Target, a DUF2155 domain-containing protein from Zetaproteobacteria: MKKLALFAVALLMLSACEQKQAEQIEWQLPLEAQEDPHGSQNLAVVPDWAVAIPGEAELVWLEKSTTKTIPSIVSLGTATQVNGWDVQLLGLATGLRVENSAFLNDENVHNPAAFVQISKDGDIHYRGWLYQNFPELFGMDNLEWKVWLKGITLRPAS

Starting design, a 91-residue minibinder: QPLASVSDIEFTKEGILRVTLESGEILDLSPESEYVSKESYEQFIRLFKKNRISIKVYMRLVRQLLRAAGAEVKNDEILFLFVLQLREEIQ

Predicted complex (target, then binder):
Amino acid sequence: MKKLALFAVALLMLSACEQKQAEQIEWQLPLEAQEDPHGSQNLAVVPDWAVAIPGEAELVWLEKSTTKTIPSIVSLGTATQVNGWDVQLLGLATGLRVENSAFLNDENVHNPAAFVQISKDGDIHYRGWLYQNFPELFGMDNLEWKVWLKGITLRPAS
Amino acid sequence: QPLASVSDIEFTKEGILRVTLESGEILDLSPESEYVSKESYEQFIRLFKKNRISIKVYMRLVRQLLRAAGAEVKNDEILFLFVLQLREEIQ
């Protein structure tokens, strides 16, 4: 009986056919869902060019227990304490984009962003970019506080 | 098969979605490409041009298209930035 040989030929034919077929996508667009991209601890390195763009960032703090929002301003290269949090503004971008896995600032792109580190009692709770036009993405969002970027202001007069 | 990591994505003026892998390999997605069916590519472009949808939906569309082509962007912030760039290029 040659059942084993016929079975092996059928398996090879099926495998060969499957490699060449273009993928048909069944789109998954439900509104329930998936959590926003991770806003968890980020130990990314601030780009050297971002440290060289002088200015300040306006942050907004939501205290979840009171639903109160509190603005704050942080200057580039400074550390300050806001609402009991240690905040550093480490870099700015006017047109943040990415190319070849590297962050770039592009003058032809409108994507204002601020690279911050937010810590308490020596523990880093957020280190990375905040995006002015997407305040719902990334940043510190814990049980008591949410923080986002309202805007950046380049080089103040002085 | 493990998914290949993406280093860059662009939409060319010829209407090709060019995916560059970290290996340096280029995957050109188009209605004629072998990676994704013509119908799925055209649906992607149509869905991606819709306004009034959240950035999360755009990210999901790109993630699904890339996975169909055997590729991925593991870092959500990088995927987000690619989506912003594509939104300007496809618009």
């Amino acid at each position: 009986m040659k059942k084993l040989a016929l079975f092996a030929v059928a398996l090879l034919m099926l495998s060969a056919c499957e490699q060449k077929q273009a993928e048909q996508i069944e789109w998954q667009l439900p509104l329930e869902a998936q959590e926003d991209p991770h806003g968890s601890q980020n130990l990314a390195v601030v780009p050297d060019w971002a440290v060289a763009i002088p200015g300040e960032a306006e942050l907004v703090w939501l205290e979840k227990s009171t639903t109160k929002t509190i603005p704050s301003i942080v200057s580039l290269g400074t550390a300050t304490q806001v609402n009991g949090w240690d905040v550093q503004l480490l870099g700015l971008a006017t047109g943040l984009r990415v190319e070849n896995s590297a962050f770039l600032n592009d003058e032809n792109v409108h994507n204002p962003a601020a690279f911050v580190q937010i810590s308490k009692d020596g523990d880093i709770h957020y280190r990375g970019w905040l995006y002015q036009n997407f305040p719902e993405l990334f940043g510190m969002d814990n049980l008591e506080w949410k923080v986002w970027l309202k805007g950046i202001t380049l080089r103040p007069a002085s | 098969q493990p998914l290949a990591s993406v280093s860059d994505i662009e939409f060319t003026k010829e209407g090709i979605l060019r995916v560059t892998l970290e290996s340096g390999e280029i995957l050109d997605l188009s209605p004629e490409s072998e990676y994704v069916s013509k119908e799925s590519y055209e649906q992607f472009i149509r869905l991606f041009k819709k306004n009034r949808i959240s950035i999360k939906v755009y990210m999901r569309l790109v993630r699904q298209l890339l996975r169909a082509a055997g590729a991925e962007v593991k870092n959500d912030e990088i995927l987000f930035l690619f989506v912003l760039q594509l939104r300007e290029e496809i618009q």

The site had two parts. Binder helix 3 lay on a largely hydrophobic patch formed by target V98, F103, Y131, F134, L137 and F138, while strand 1 paired with the nearby backbone of target N100 and S101. Helices 1 and 2 held the segment around target W27. All structures and binding effects here were model predictions, and experiments might show otherwise.

Each mutant was built on and compared with the reference, the best design up to that point. Residues belong to the binder unless marked as the target's.

## Mutant 1: F80Y+L84I

In helix 3, F80 rested against target Y131, F134, L137 and F138, and L84 against target F134. The mutant showed a large loss of predicted affinity. No reliable pose emerged, but a buried hydroxyl or a β-branched helix residue may have fitted poorly.

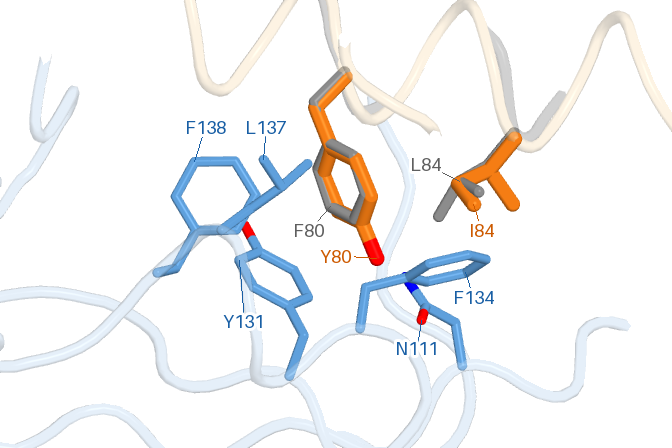
F80Y+L84I near target Y131, F134, L137 and F138, with old side chains gray, new ones orange and target residues blue. In every panel, a dashed line is a polar contact in that particular model; some don't hold up in repeat predictions, and the text doesn't count them.

## Mutant 2: S40V+F44G+E77R

In helix 1, S40 hydrogen-bonded to target Q24 and I25, and F44 touched target W27. E77 in helix 3 sat among aromatics, hydrogen-bonding to target Y131. For this binder, predicted association was strongly disfavored relative to the reference. It could not be placed with confidence. Glycine may have destabilized helix 1, or arginine crowded the aromatics.

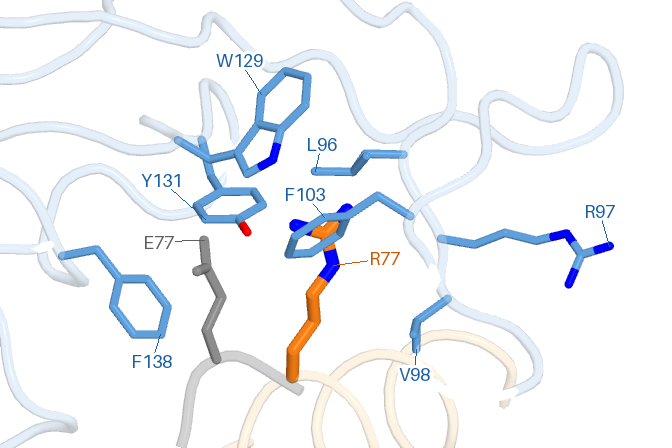
E77R laid onto the earlier pose, near target F103, W129, Y131 and F138.

## Mutant 3: E77L+F82L

In helix 3, E77 touched target F103, W129, Y131 and F138, and F82 covered target V98. Against the reference, predicted binding was weaker. L82 still reached target V98, but L77 lost the contact with target W129 and the hydrogen bond to target Y131, suggesting that position 77 benefited from a polar tip.

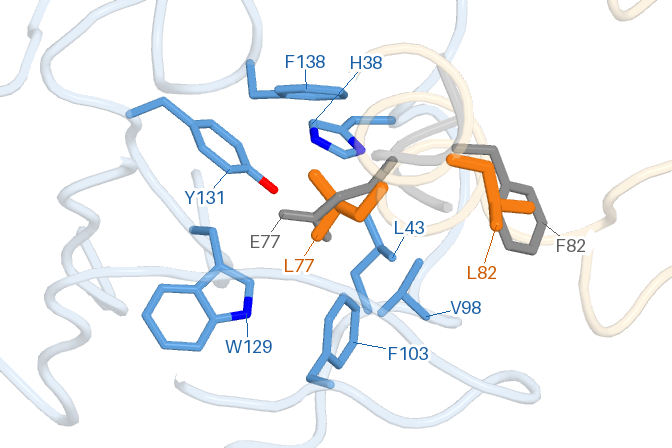
E77L+F82L with target V98, F103, W129 and Y131.

## Mutant 4: V6I+F80L+L84S

Loop residue V6 grazed target S101, while F80 and L84 met at target F134. The edits weakened modelled binding. I6 remained peripheral and L80 kept the same partners, but S84 hardly reached target F134. Less hydrophobic burial probably outweighed a new contact between D76 and target F138.

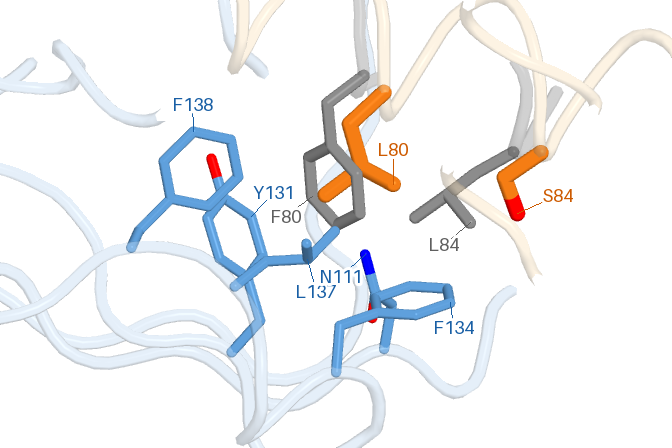
F80L+L84S with target Y131, F134, L137 and F138.

## Mutant 5: L65P+L81E

L65 in helix 2 touched target W27, and L81 in helix 3 nestled among target L96, R97, V98, F103 and Y131. The result was a large loss of predicted affinity, with no dependable pose. Proline in a helix and a charge in a hydrophobic pocket were both plausible causes.

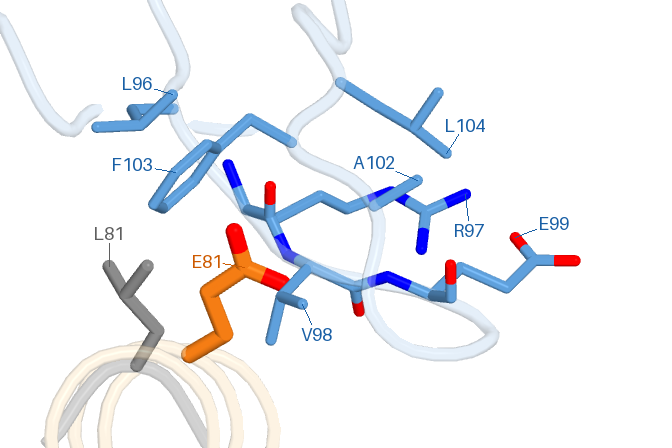
L81E laid onto the earlier pose, near target L96, R97, V98 and F103.

## Mutant 6: Q43S+L61I

Q43 in helix 1 lay against target W27 and hydrogen-bonded to it; L61 in helix 2 touched target W27 and L29. With these edits, predicted association was on par with the reference. S43 kept only the hydrogen bond and I61 lost target L29, so the missing packing seemed dispensable or was offset elsewhere.

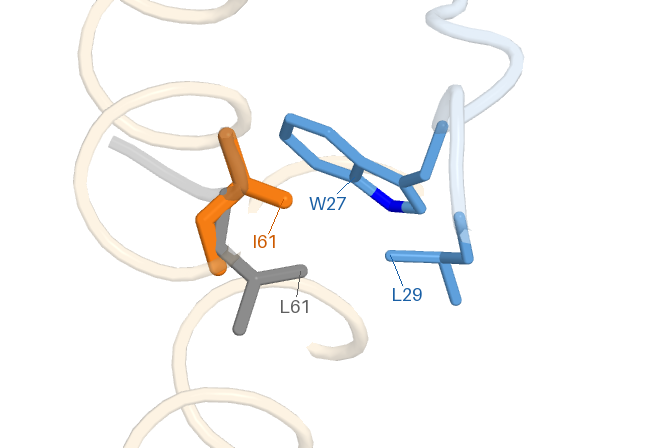
L61I with target W27 and L29.

## Mutant 7: Q64W+L81W

Q64 in helix 2 touched target W27 and Q28, bonding to the latter's backbone, and L81 filled the pocket beside target V98. Compared with the reference, computed binding was far weaker. No convincing pose was found. Tryptophan may have been too bulky for the pocket, though Q64W could also have contributed.

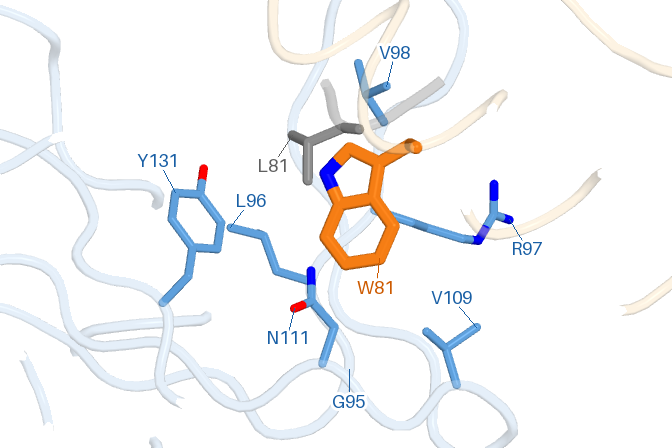
L81W laid onto the earlier pose, near target L96, R97, V98 and Y131.

## Mutant 8: V36I+Q64R

Loop residue V36 touched target I25, and Q64 lay along target W27 and Q28. The edits left predicted binding about as it was. I36 kept its partner, while R64 bonded to the backbone of target E26 instead of target Q28. This and the nearby rearrangements looked like an even trade.

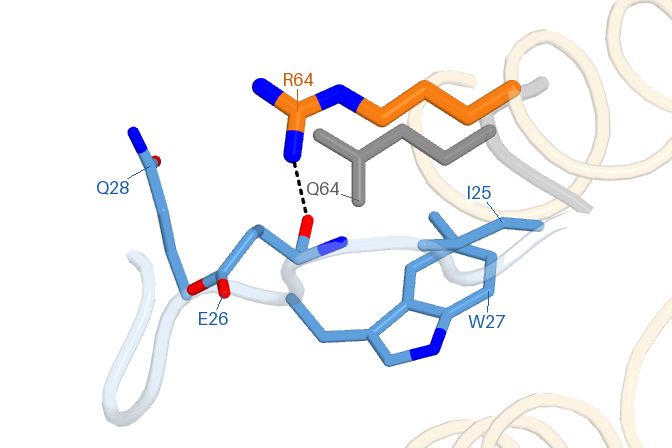
Q64R with target E26, W27 and Q28.

## Mutant 9: D8K+Q64R+E77Q

D8 in strand 1 sat against the like-charged target E99, Q64 bonded to the backbone of target Q28, and E77 to target Y131. The mutant gained predicted affinity and became the reference.

K8 had no lasting contact, and R64 again bonded to target E26. Q77 kept the bond to target Y131 and added bonds to target Y126 and the backbone of target W129. An amide can donate hydrogen bonds where a carboxylate cannot, which may have helped, as may relief of repulsion at position 8. Neither edit was tested alone.

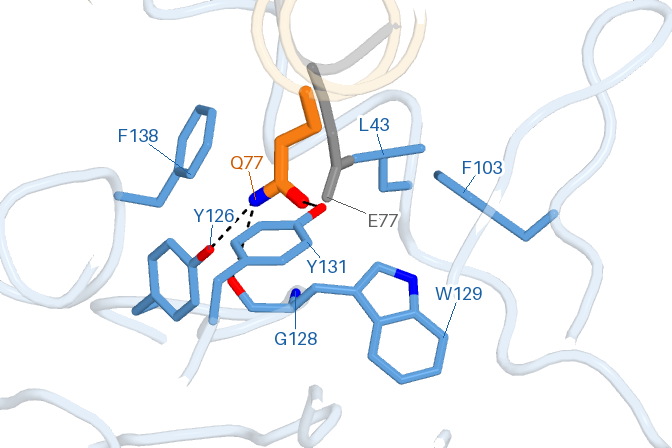
E77Q with target Y126, W129, Y131 and F138.

## Mutant 10: S40N+D76Q

S40 hydrogen-bonded to target I25 and W27, and D76 in helix 3 skimmed target G39 and F138. For this binder, modelled association roughly matched the reference, which was retained. The pose shifted: N40 disengaged, Q76 stayed marginal, and Q43 and F44 left target W27. A new salt bridge from K50 to target E18 may have compensated.

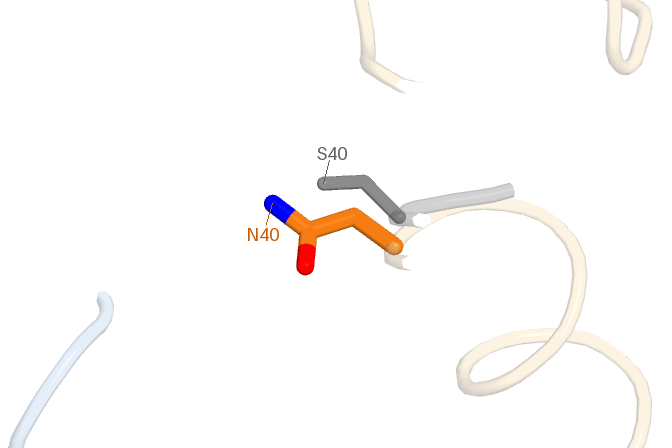
S40N with the old binder laid onto the new pose and no target residue close enough to draw.

## Mutant 11: S40D+L65I

S40 held target I25 and W27, and L65 also leaned on target W27. Against the reference, predicted binding was stronger, and both edits were carried forward. Neither new side chain kept a steady target contact. The pose moved, Q43 and F44 released target W27, and E88 formed a salt bridge with target R97. Mutant 10 had shed the same helix 1 contacts without benefit, so the contacts did not clearly explain the gain.

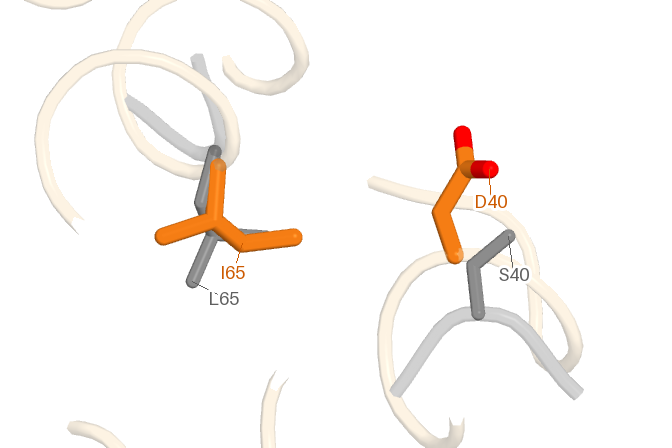
S40D+L65I with the old binder laid onto the new pose and no target residue within drawing range.

## Mutant 12: M59I+R64Q

In the new reference, neither of these helix 2 residues touched the target consistently. Predicted affinity came out near parity, and the edits were not kept. I59 reached target L137 and Q64 met target W27, perhaps balanced by loss of the salt bridge between E88 and target R97.

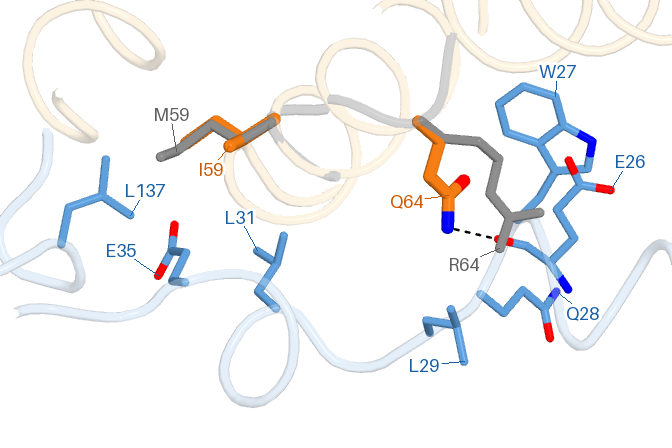
M59I+R64Q near target W27 and L137, with the old binder laid onto the new pose.

## Mutant 13: K8D+I78M

K8 had no stable partner, and I78 in helix 3 touched target V98 and F103. For the binder carrying these edits, predicted association was favored over the reference, which it replaced.

In a shifted pose, M78 also reached target S101 and A102, and Q77 gained target F103. D8 bonded to the backbone of target N100 despite the nearby charge of target E99. The longer, flexible methionine and that hydrogen bond may both have seated the binder more snugly.

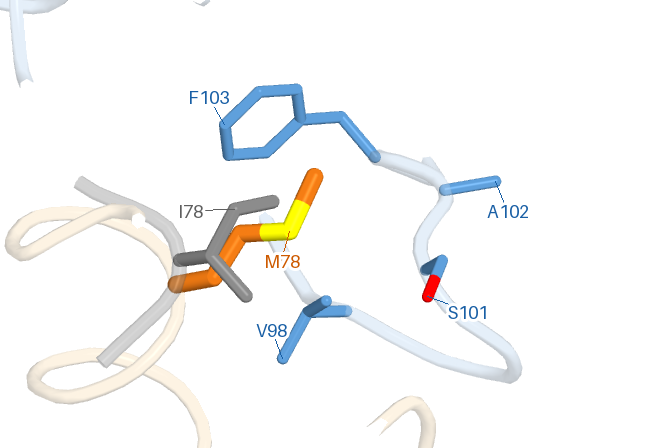
I78M with target V98, S101, A102 and F103.

## Mutant 14: S7A+Y41F+F82R

S7 in strand 1 paired with the backbone of target N100 and S101, Y41 in helix 1 had no regular partner, and F82 covered target V98. The edits greatly weakened predicted binding. A7 kept the pairing, F41 stayed unengaged, and R82 added a bond to the backbone of target V98, but the pose shifted and D8 lost its bond to target N100. These modest changes hardly explained the drop, though partly burying arginine may have been costly.

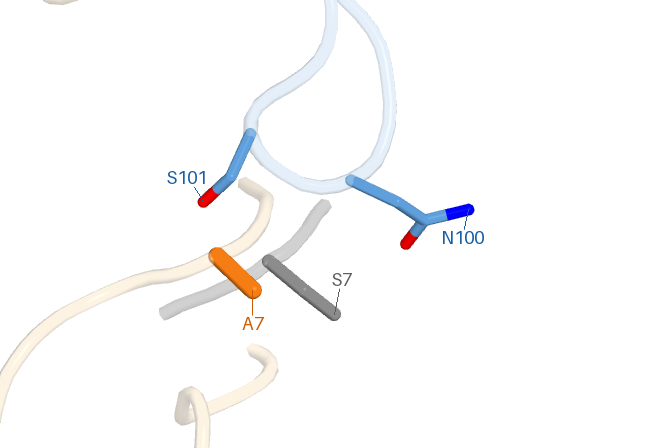
S7A with target N100 and S101.

## Mutant 15: L81F+F82M

L81 sat among target L96, R97, V98 and F103, with F82 alongside on target V98. Relative to the reference, computed binding was far weaker. F81 added target Y131, but M82 lost its contact, the pose moved, and S7 no longer paired with target N100 and S101. The larger ring may have pushed the binder out of register.

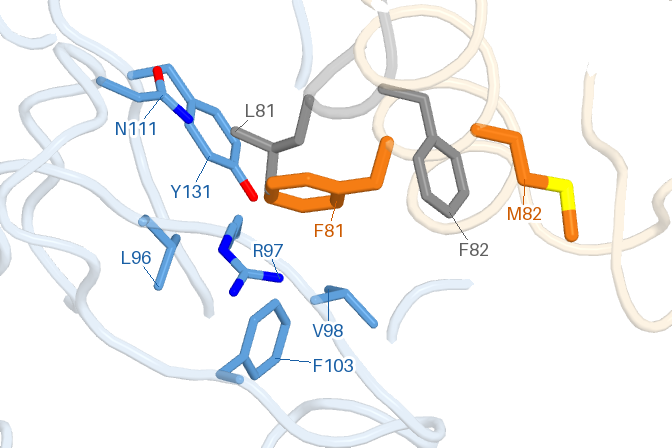
L81F+F82M with target L96, V98, F103 and Y131.

## Mutant 16: D8K+Q77E

D8 bonded to target N100, and Q77 to target Y126, W129 and Y131. The mutant showed a large loss of predicted affinity. K8 formed a salt bridge with target E99, but E77 hydrogen-bonded only to target Y131, and in the shifted pose S7 lost its bond to target S101. Since D8K had also appeared in the improved mutant 9, losing the amide at 77 was the likelier cause.

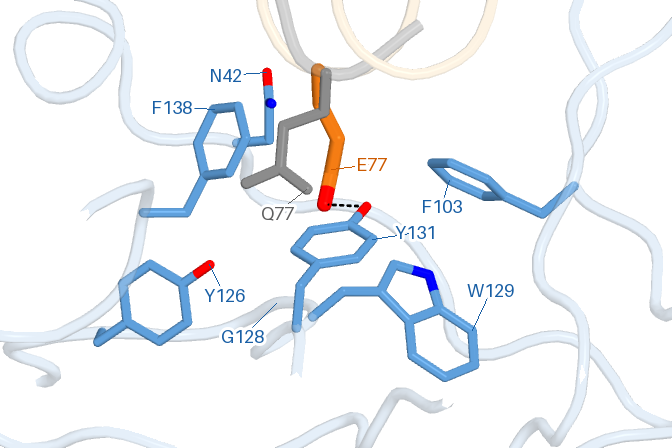
Q77E with target Y126, W129, Y131 and F138.

## Final design

The overall best was mutant 13: QPLASVSDIEFTKEGILRVTLESGEILDLSPESEYVSKEDYEQFIRLFKKNRISIKVYMRLVRRILRAAGAEVKNDQMLFLFVLQLREEIQ

It carried S40D+Q64R+L65I+E77Q+I78M, with position 8 back to aspartate. It was predicted to bind far better than the starting design, through a confidently modelled interface.

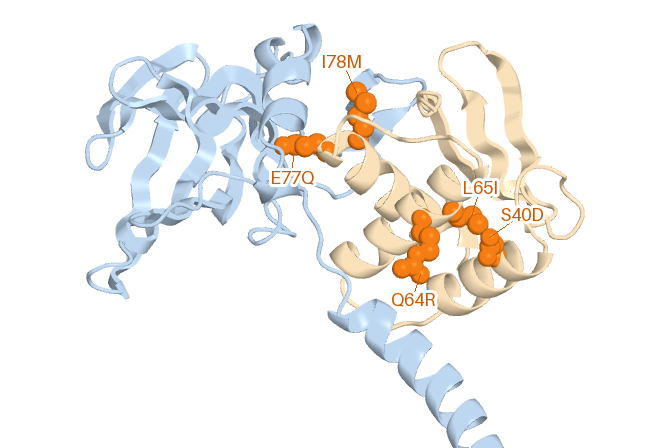
The final complex, with the target pale blue, the binder pale orange and side chains that differ from the start as orange spheres.

## What the target wanted

The predictions favored an interface carried by helix 3, although edits always came in groups, so individual roles were inferred. Position 77 did best with glutamine, whose neutral amide could bond to target Y126, W129 and Y131. Around it they favored hydrophobic side chains: methionine at 78, leucine at 81 and phenylalanine at 82 over target V98, and phenylalanine at 80 and leucine at 84 against target F134. Backbone pairing of S7 with target N100 and S101 held the edge of the site, while helix 1's hold on target W27 appeared expendable.

The predictions disfavored mutants with charge or aromatic bulk at 81, replacements at 80, 82 or 84, charge or leucine at 77, or glycine or proline within the helices. An added salt bridge or hydrogen bond did not rescue predicted binding when these preferences were broken.